# Reading a nanobody's interface with a PilT domain protein

The surface this nanobody covers is a largely polar patch of loops, strands and helix residues, including the start of the target chain. The target is a PilT domain protein from Sphingobacteriaceae. All structures and binding outcomes here are computed predictions, not laboratory measurements.

Target sequence: MDSKVFLDANFLLDFLLKRKGYDIAFQLLSLAQKRKIKAFTNPSIIQTISFYLQKNFDPTISKVLLLELLKILTIVETDQETILNALNSPIKDIEDAIHYYTVLKHQLDYLITNDIDFLKLDSSLISIKTPTDFLKLFQD

Starting nanobody: QVQLQESGGGLVQAGGSLRLSCAVSGIDFSISRLYWYRQAPGKQRELVAIIKSGDERKYADSAKGRFTISRDNTKNTVYLQMDNLKPEDTAVYYCNAKYDDDSYWGQGTQVTVSS

Co-folded model of the target and the binder:
């Protein structure tokens, strides 16, 4: 279990709401459950997915889904230094910049997204991949 | 008690070379991830190089092709070979080890590159 992976809101919503990307999201989260990878997210993403969960489920069910998800995800925090570094960076999308610098601060290896503009930020230090492309790394 | 001790810094002319060492004790070095960071005056600390427990290596763009990270698990030591040094490489270089989700830092070693 050496790969540390940051998961964005759309990925988690694909899983929680059984959207088009559900099967791929399920496979990736299964790696985390089996401790083949370590999966992370942050409090702002939890807030975002909670908003969409409550549009589909009552609060009791939404809480159960989030509690189960957090059994396999670890929360990383974003401090003021990280936000300042993100804002001073050349990355134009502020949310993407904050996630990028959170991943860098916490020494995570991968950021998982389907966002084409975010994928262009792939670098020698942080690999930014689609869920599908990430899973190809773990196929024997 | 976990300890990281950097050494090998100093003054060097542009185009020269230095090899930094970081001796690590108090954790299982062989399964730890090792990092080199640097911080120039008035700037944020930045990641320079990574070596994972399986010897996978990654480098910041500013270091690629000039710097080489390596590890010796028999000596519990991580190295940063720095070649073709430039004045902009002037910084305090910090060793960092990540073990069992905990992060440990050395005190840093000064590298100064004169033109």
């Amino acid at each position: 279990m050496d790969s540390k992976v940051f998961l964005d809101a759309n990925f988690l919503l694909d899983f929680l709401l059984k959207r088009k990307g559900y099967d791929i999201a399920f496979q990736l989260l299964s790696l985390a459950q089996k401790r083949k990878i370590k999966a992370f997210t942050n409090p702002s993403i939890i807030q975002t997915i909670s908003f969409y969960l409550q549009k589909n489920f009552d609060p009791t069910i939404s809480k159960v889904l989030l509690l189960e998800l957090l059994k396999i995800l670890t929360i990383v925090e974003t401090d003021q230094e990280t936000i300042l570094n993100a804002l001073n960076s050349p990355i134009k999308d502020i949310e993407d910049a904050i996630h990028y610098y959170t991943v860098l601060k916490h020494q995570l290896d991968y950021l998982i997204t389907n966002d084409i503009d975010f994928l262009k930020l792939d670098s020698s230090l942080i690999s930014i991949k689609t869920p599908t492309d990430f899973l190809k790394l773990f196929q024997d | 008690q976990v300890q990281l001790q950097e050494s090998g810094g100093g003054l060097v002319q542009a185009g020269g070379s230095l090899r930094l060492s970081c001796a690590v004790s108090g954790i299982d070095f062989s399964i730890s991830r090792l990092y080199w960071y640097r911080q120039a005056p008035g700037k944020q600390r930045e990641l320079v190089a990574i070596i994972k427990s399986g010897d996978e290596r990654k480098y910041a763009d500013s270091a690629k092709g000039r710097f080489t990270i390596s590890r010796d698990n028999t000596k519990n030591t991580v190295y940063l070979q720095m070649d073709n040094l430039k004045p902009e490489d002037t910084a305090v270089y910090y060793c960092n080890a990540k073990y069992d989700d905990d992060s440990y830092w050395g005190q840093g070693t000064q590298v100064t590159v004169s033109s």

Numbering runs sequentially along each chain, without an antibody scheme. Every substitution is in the binder, and each candidate is compared with the baseline, the best design so far.

## Phenylalanine in place of Arg33

Q: Arg33, in CDR1, forms salt bridges with target Asp2 and Asp109 and lies against target Lys4. What happens with phenylalanine here?

A: The modelled interaction gets much weaker, and no reliable binding arrangement emerges. The target's acidic residues probably need a positive partner. Arg33 stays.

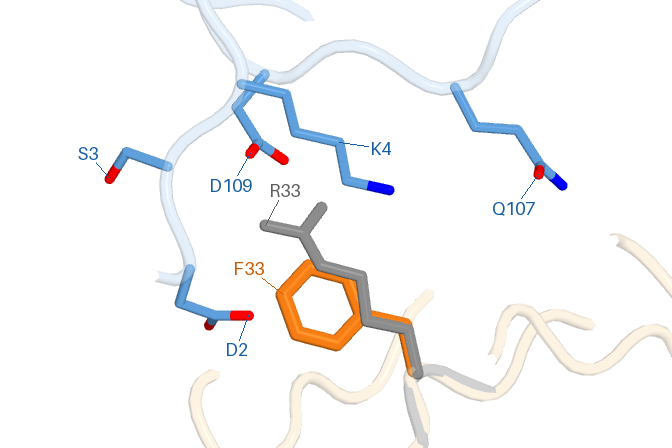
Phenylalanine (new, orange) in place of Arg33 (old, gray), with target residues including Asp2, Lys4 and Asp109 in blue. Dashes in these pictures mark polar contacts in a single prediction; the description keeps to bonds found in a majority of the models.

## Tryptophan in place of Asp101

Q: Asp101, in CDR3, makes salt bridges with target Lys4 and Lys38. How does tryptophan fare?

A: It comes out far behind in the prediction, with the binder's position uncertain. A bulky neutral ring likely cannot replace the charge pairing, so Asp101 is kept.

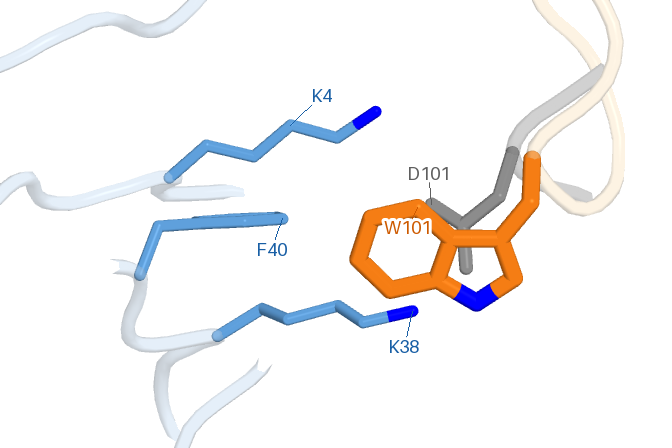
Tryptophan in place of Asp101, with target Lys4, Lys38 and Phe40.

## Leucine in place of Tyr35

Q: Tyr35, in CDR1, rests against target Gln107. What does leucine do?

A: It brings a large predicted loss and is dropped. No dependable pose appears, perhaps because leucine lacks the reach and flat face that tyrosine offers the glutamine.

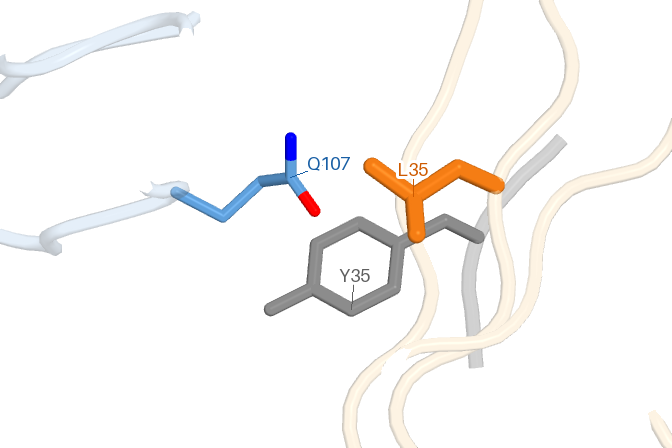
Leucine in place of Tyr35, with target Gln107.

## Arginine in place of Lys58

Q: Lys58, in CDR2, only grazes target Asp109, Ser124, Leu125 and Ser127. How does arginine compare?

A: It is predicted to strengthen binding greatly, and joins the baseline. Arg58 lies against target Asp109 and Leu125 and hydrogen-bonds to their backbones. The charge is unchanged, so the gain probably comes from the broad guanidinium group, which can donate hydrogen bonds across a wider span.

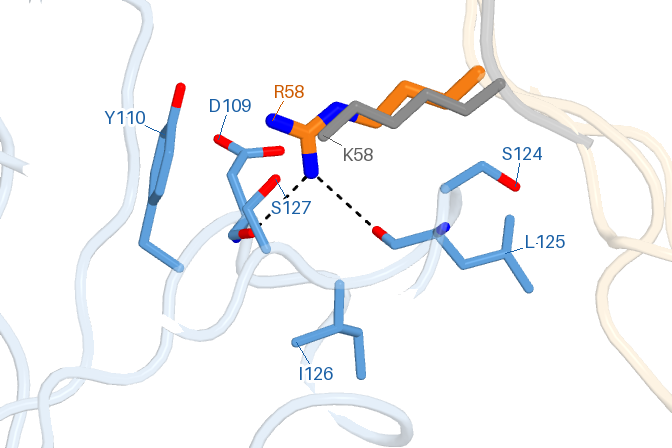
Arginine in place of Lys58, with target Asp109, Tyr110, Leu125 and Ser127.

## Aspartate in place of Gly54

Q: Gly54, in CDR2, has no consistent contact with the target. What follows from putting aspartate there?

A: A large predicted gain, which is carried forward. Asp54 touches target Asp2 and hydrogen-bonds to its backbone. Binder Ser53 also gains hydrogen bonds to that aspartate, and binder Lys52 settles against target Asp109. These contacts apparently outweigh the repulsion between neighbouring negative charges.

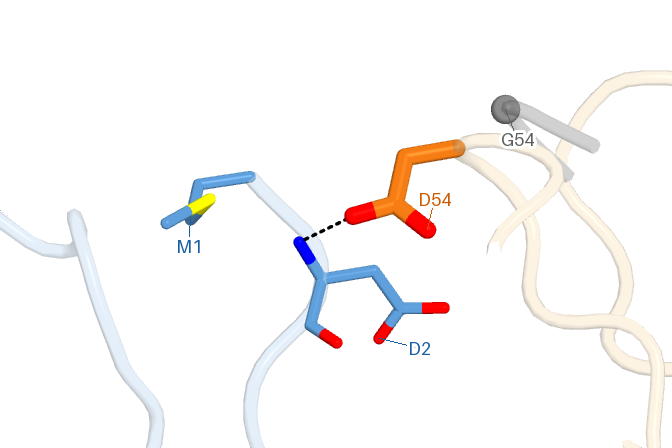
Aspartate in place of Gly54, with target Met1 and Asp2.

## Glutamate in place of Tyr35

Q: Suppose Tyr35, lying against target Gln107, becomes glutamate. What is the effect?

A: The candidate falls far behind in the prediction and cannot be placed reliably. Glutamate could accept a hydrogen bond from glutamine, but together with leucine it suggests that the ring matters. Tyr35 remains.

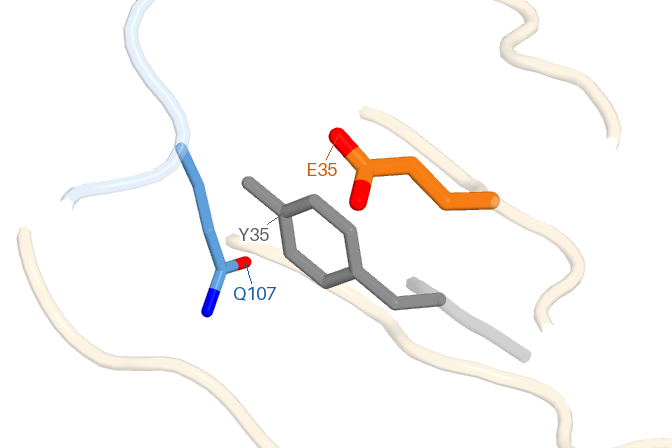
Glutamate in place of Tyr35, with target Gln107.

## Phenylalanine in place of Tyr59, serine in place of Asn96

Q: Tyr59, in CDR2, hydrogen-bonds through its backbone to target Ser124, while Asn96, in CDR3, bonds to target Gln107. What if they become phenylalanine and serine?

A: The pair is predicted to weaken binding sharply and is discarded. No trustworthy pose results. Serine may be too short to reach the glutamine, though the substitutions cannot be judged separately.

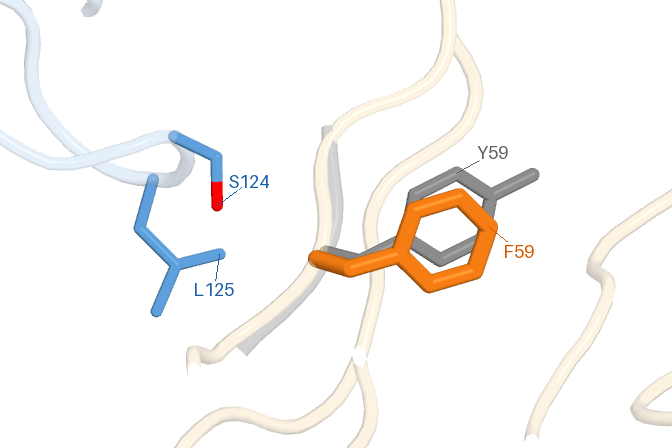
Phenylalanine in place of Tyr59, with target Ser124 and Leu125.

## Proline in place of Tyr35, arginine in place of Asn96

Q: Tyr35 and Asn96 both meet target Gln107. How do proline and arginine serve instead?

A: The modelled interaction gets far weaker, with no settled pose, and the baseline stands. Proline may distort the binder's strand, arginine may crowd the site, or both.

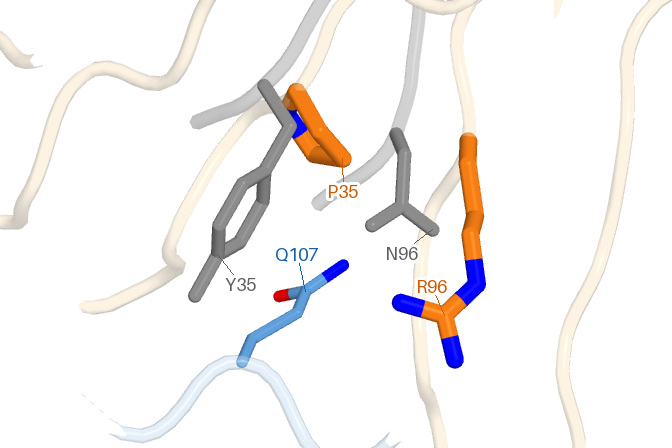
Proline in place of Tyr35 and arginine in place of Asn96, with target Gln107.

## Histidine in place of Arg58

Q: Arg58 now hydrogen-bonds to target Tyr110 and Ser127 as well as the backbones of target Asp109 and Leu125. What does histidine give?

A: A large predicted loss, with the binder's placement in doubt. Histidine is shorter and usually neutral, so it probably cannot span those partners. Arg58 stays.

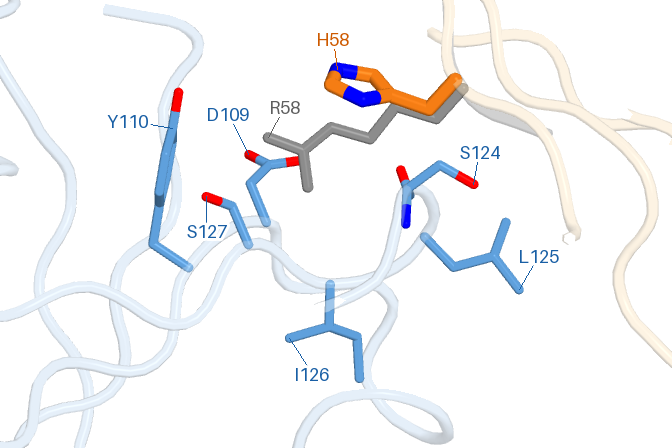
Histidine in place of Arg58, with target Asp109, Tyr110, Leu125 and Ser127.

## Glutamine in place of Glu56, tyrosine in place of Arg58

Q: Glu56, in CDR2, just brushes target Tyr110, while Arg58 links target Asp109 and Leu125. Where do glutamine and tyrosine leave the candidate?

A: Far behind in the prediction, without a convincing pose, so neither is kept. Losing arginine's hydrogen bonds is a plausible cause, but glutamine's share is unknown.

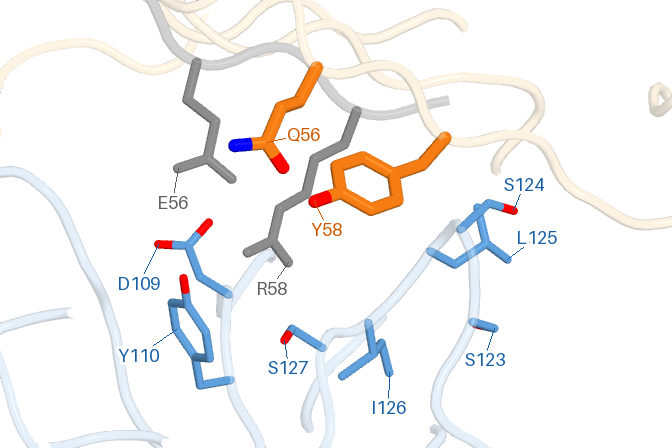
Glutamine in place of Glu56 and tyrosine in place of Arg58, with target Asp109, Tyr110 and Leu125.

## Threonine in place of Ser53, valine in place of Tyr59

Q: In CDR2, Ser53 hydrogen-bonds to target Asp2 through side chain and backbone, and Tyr59's backbone bonds to target Ser124. What comes of threonine and valine?

A: The modelled interaction gets stronger, and both enter the baseline. Each position keeps its contacts, while binder Arg58 loses its bond to target Tyr110. The contacts do not explain the gain, and neither substitution can be credited alone.

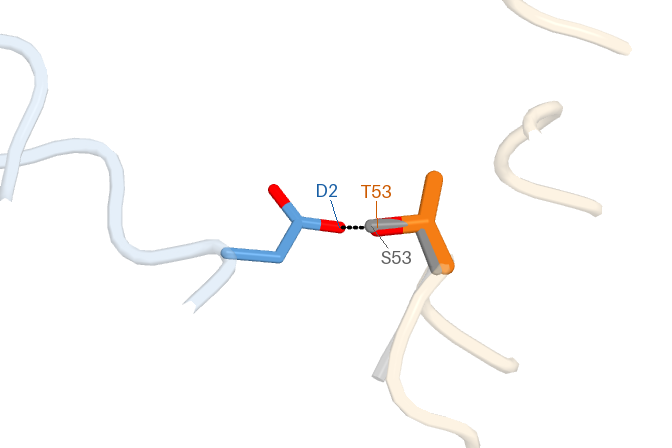
Threonine in place of Ser53, with target Asp2.

## Serine in place of Asp54, tyrosine in place of Val59

Q: Asp54 bonds to the backbone of the like-charged target Asp2, and Val59's backbone bonds to target Ser124. What about serine at 54 with tyrosine restored at 59?

A: The predicted loss is large, and the baseline holds. Ser54 bonds to target Asp2 through its own backbone, and Tyr59 keeps the bond valine made. Binder Lys52 and Asp61 lose hydrogen bonds to target Asp2 and Ser124, respectively, so either substitution might be unsettling its neighbours.

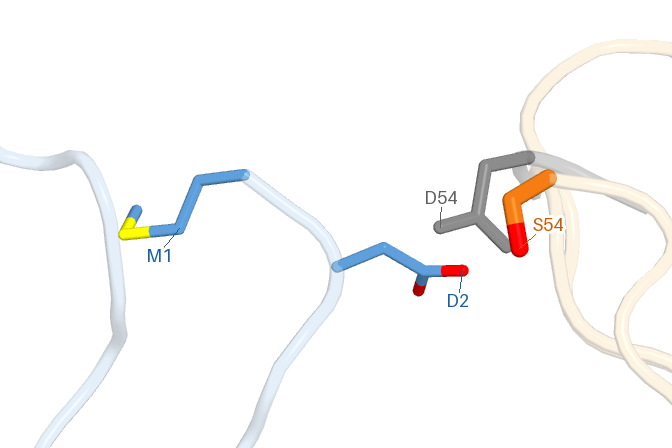
Serine in place of Asp54, with target Met1 and Asp2.

## Valine in place of Thr53

Q: Thr53 touches target Asp2 and hydrogen-bonds to it. How does valine, similar in shape, perform?

A: It comes out behind in the prediction, so Thr53 stays. Packing and the backbone bond survive, but the side-chain bond goes, as does binder Asp54's bond to the same target residue. The hydroxyl appears to be what counts.

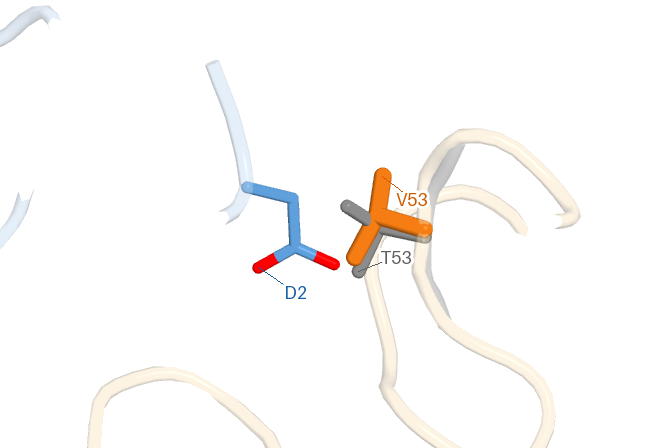
Valine in place of Thr53, with target Asp2.

## Tyrosine in place of Arg58

Q: Arg58 bonds to target Asp109, Leu125 and Ser127. What does tyrosine do as the sole substitution?

A: It is predicted to weaken binding greatly and is set aside. The binder adopts a different pose, with Tyr58 hydrogen-bonding to target Asn85 and lying against target Tyr101 and Leu104. The ring probably fits arginine's site poorly, and new contacts need not mean improvement.

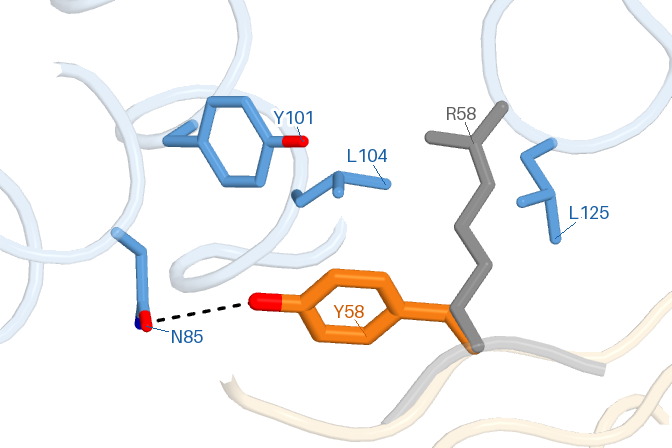
Tyrosine in place of Arg58, with target Asn85, Tyr101, Leu104 and Leu125.

## Glycine in place of Asn96

Q: Asn96 hydrogen-bonds to target Gln107. What happens with glycine?

A: The modelled interaction gets much weaker, and Asn96 is retained. Glycine makes no lasting contact, and binder Ile50 loses its packing against target Leu125, although binder Lys98 gains a bond to the backbone of target His106. The asparagine's amide likely helps seat the interface.

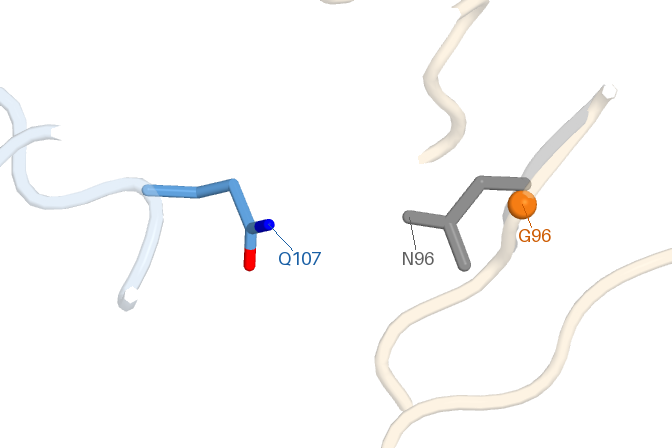
Glycine in place of Asn96, with target Gln107.

## Isoleucine in place of Arg58

Q: Arg58 both packs against and hydrogen-bonds to target Asp109 and Leu125. What does isoleucine bring?

A: A predicted loss, milder than with histidine or tyrosine, and Arg58 stays. Ile58 still touches target Leu125 but makes no hydrogen bonds to the target, and binder Ile50 loses its packing on that leucine. Nonpolar contact seems to replace only part of arginine's role.

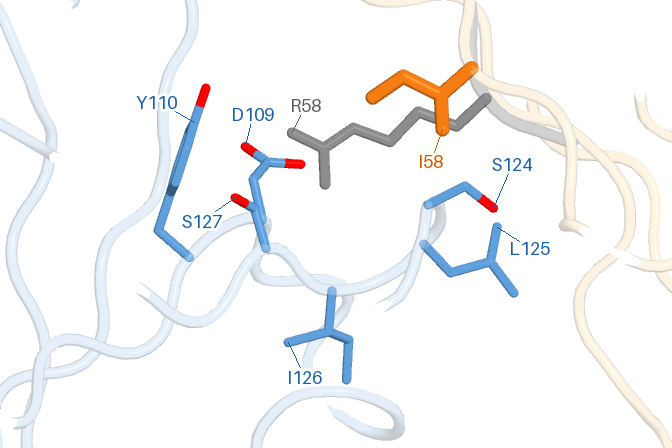
Isoleucine in place of Arg58, with target Asp109, Leu125 and Ser127.

## The resulting design

The best design overall carries threonine in place of Ser53, aspartate in place of Gly54, arginine in place of Lys58 and valine in place of Tyr59. It comes out far ahead of the start in the prediction, with a confidently modelled interface.

Final sequence: QVQLQESGGGLVQAGGSLRLSCAVSGIDFSISRLYWYRQAPGKQRELVAIIKTDDERRVADSAKGRFTISRDNTKNTVYLQMDNLKPEDTAVYYCNAKYDDDSYWGQGTQVTVSS

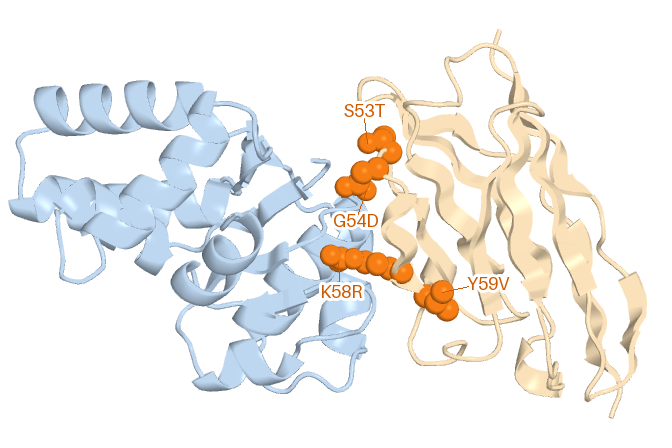
The whole final complex, with the target pale blue, the binder pale orange and side chains that differ from the start as orange spheres.

## What this target wants from a binder

The predictions favor complementary charges and well-placed hydrogen bonds, including bonds to the target's backbone. Binder position 33 suits arginine, facing target Asp2 and Asp109, and position 101 suits aspartate, facing target Lys38. At 58, arginine leads every alternative tried, probably because it reaches the backbones of both target Asp109 and Leu125.

Around target Asp2, the predictions favor a hydroxyl at binder position 53 and aspartate at 54, despite the like charge. Around target Gln107, they favor tyrosine's ring at 35 and asparagine's amide at 96. Position 59 meets target Ser124 through its backbone, a contact that both valine and tyrosine preserve.

The changes to avoid, by these predictions, are trading the salt-bridging side chains for aromatic ones, putting a ring or a shorter side chain at 58, removing the hydroxyl at 53, and replacing binder Tyr35 or Asn96 beside target Gln107.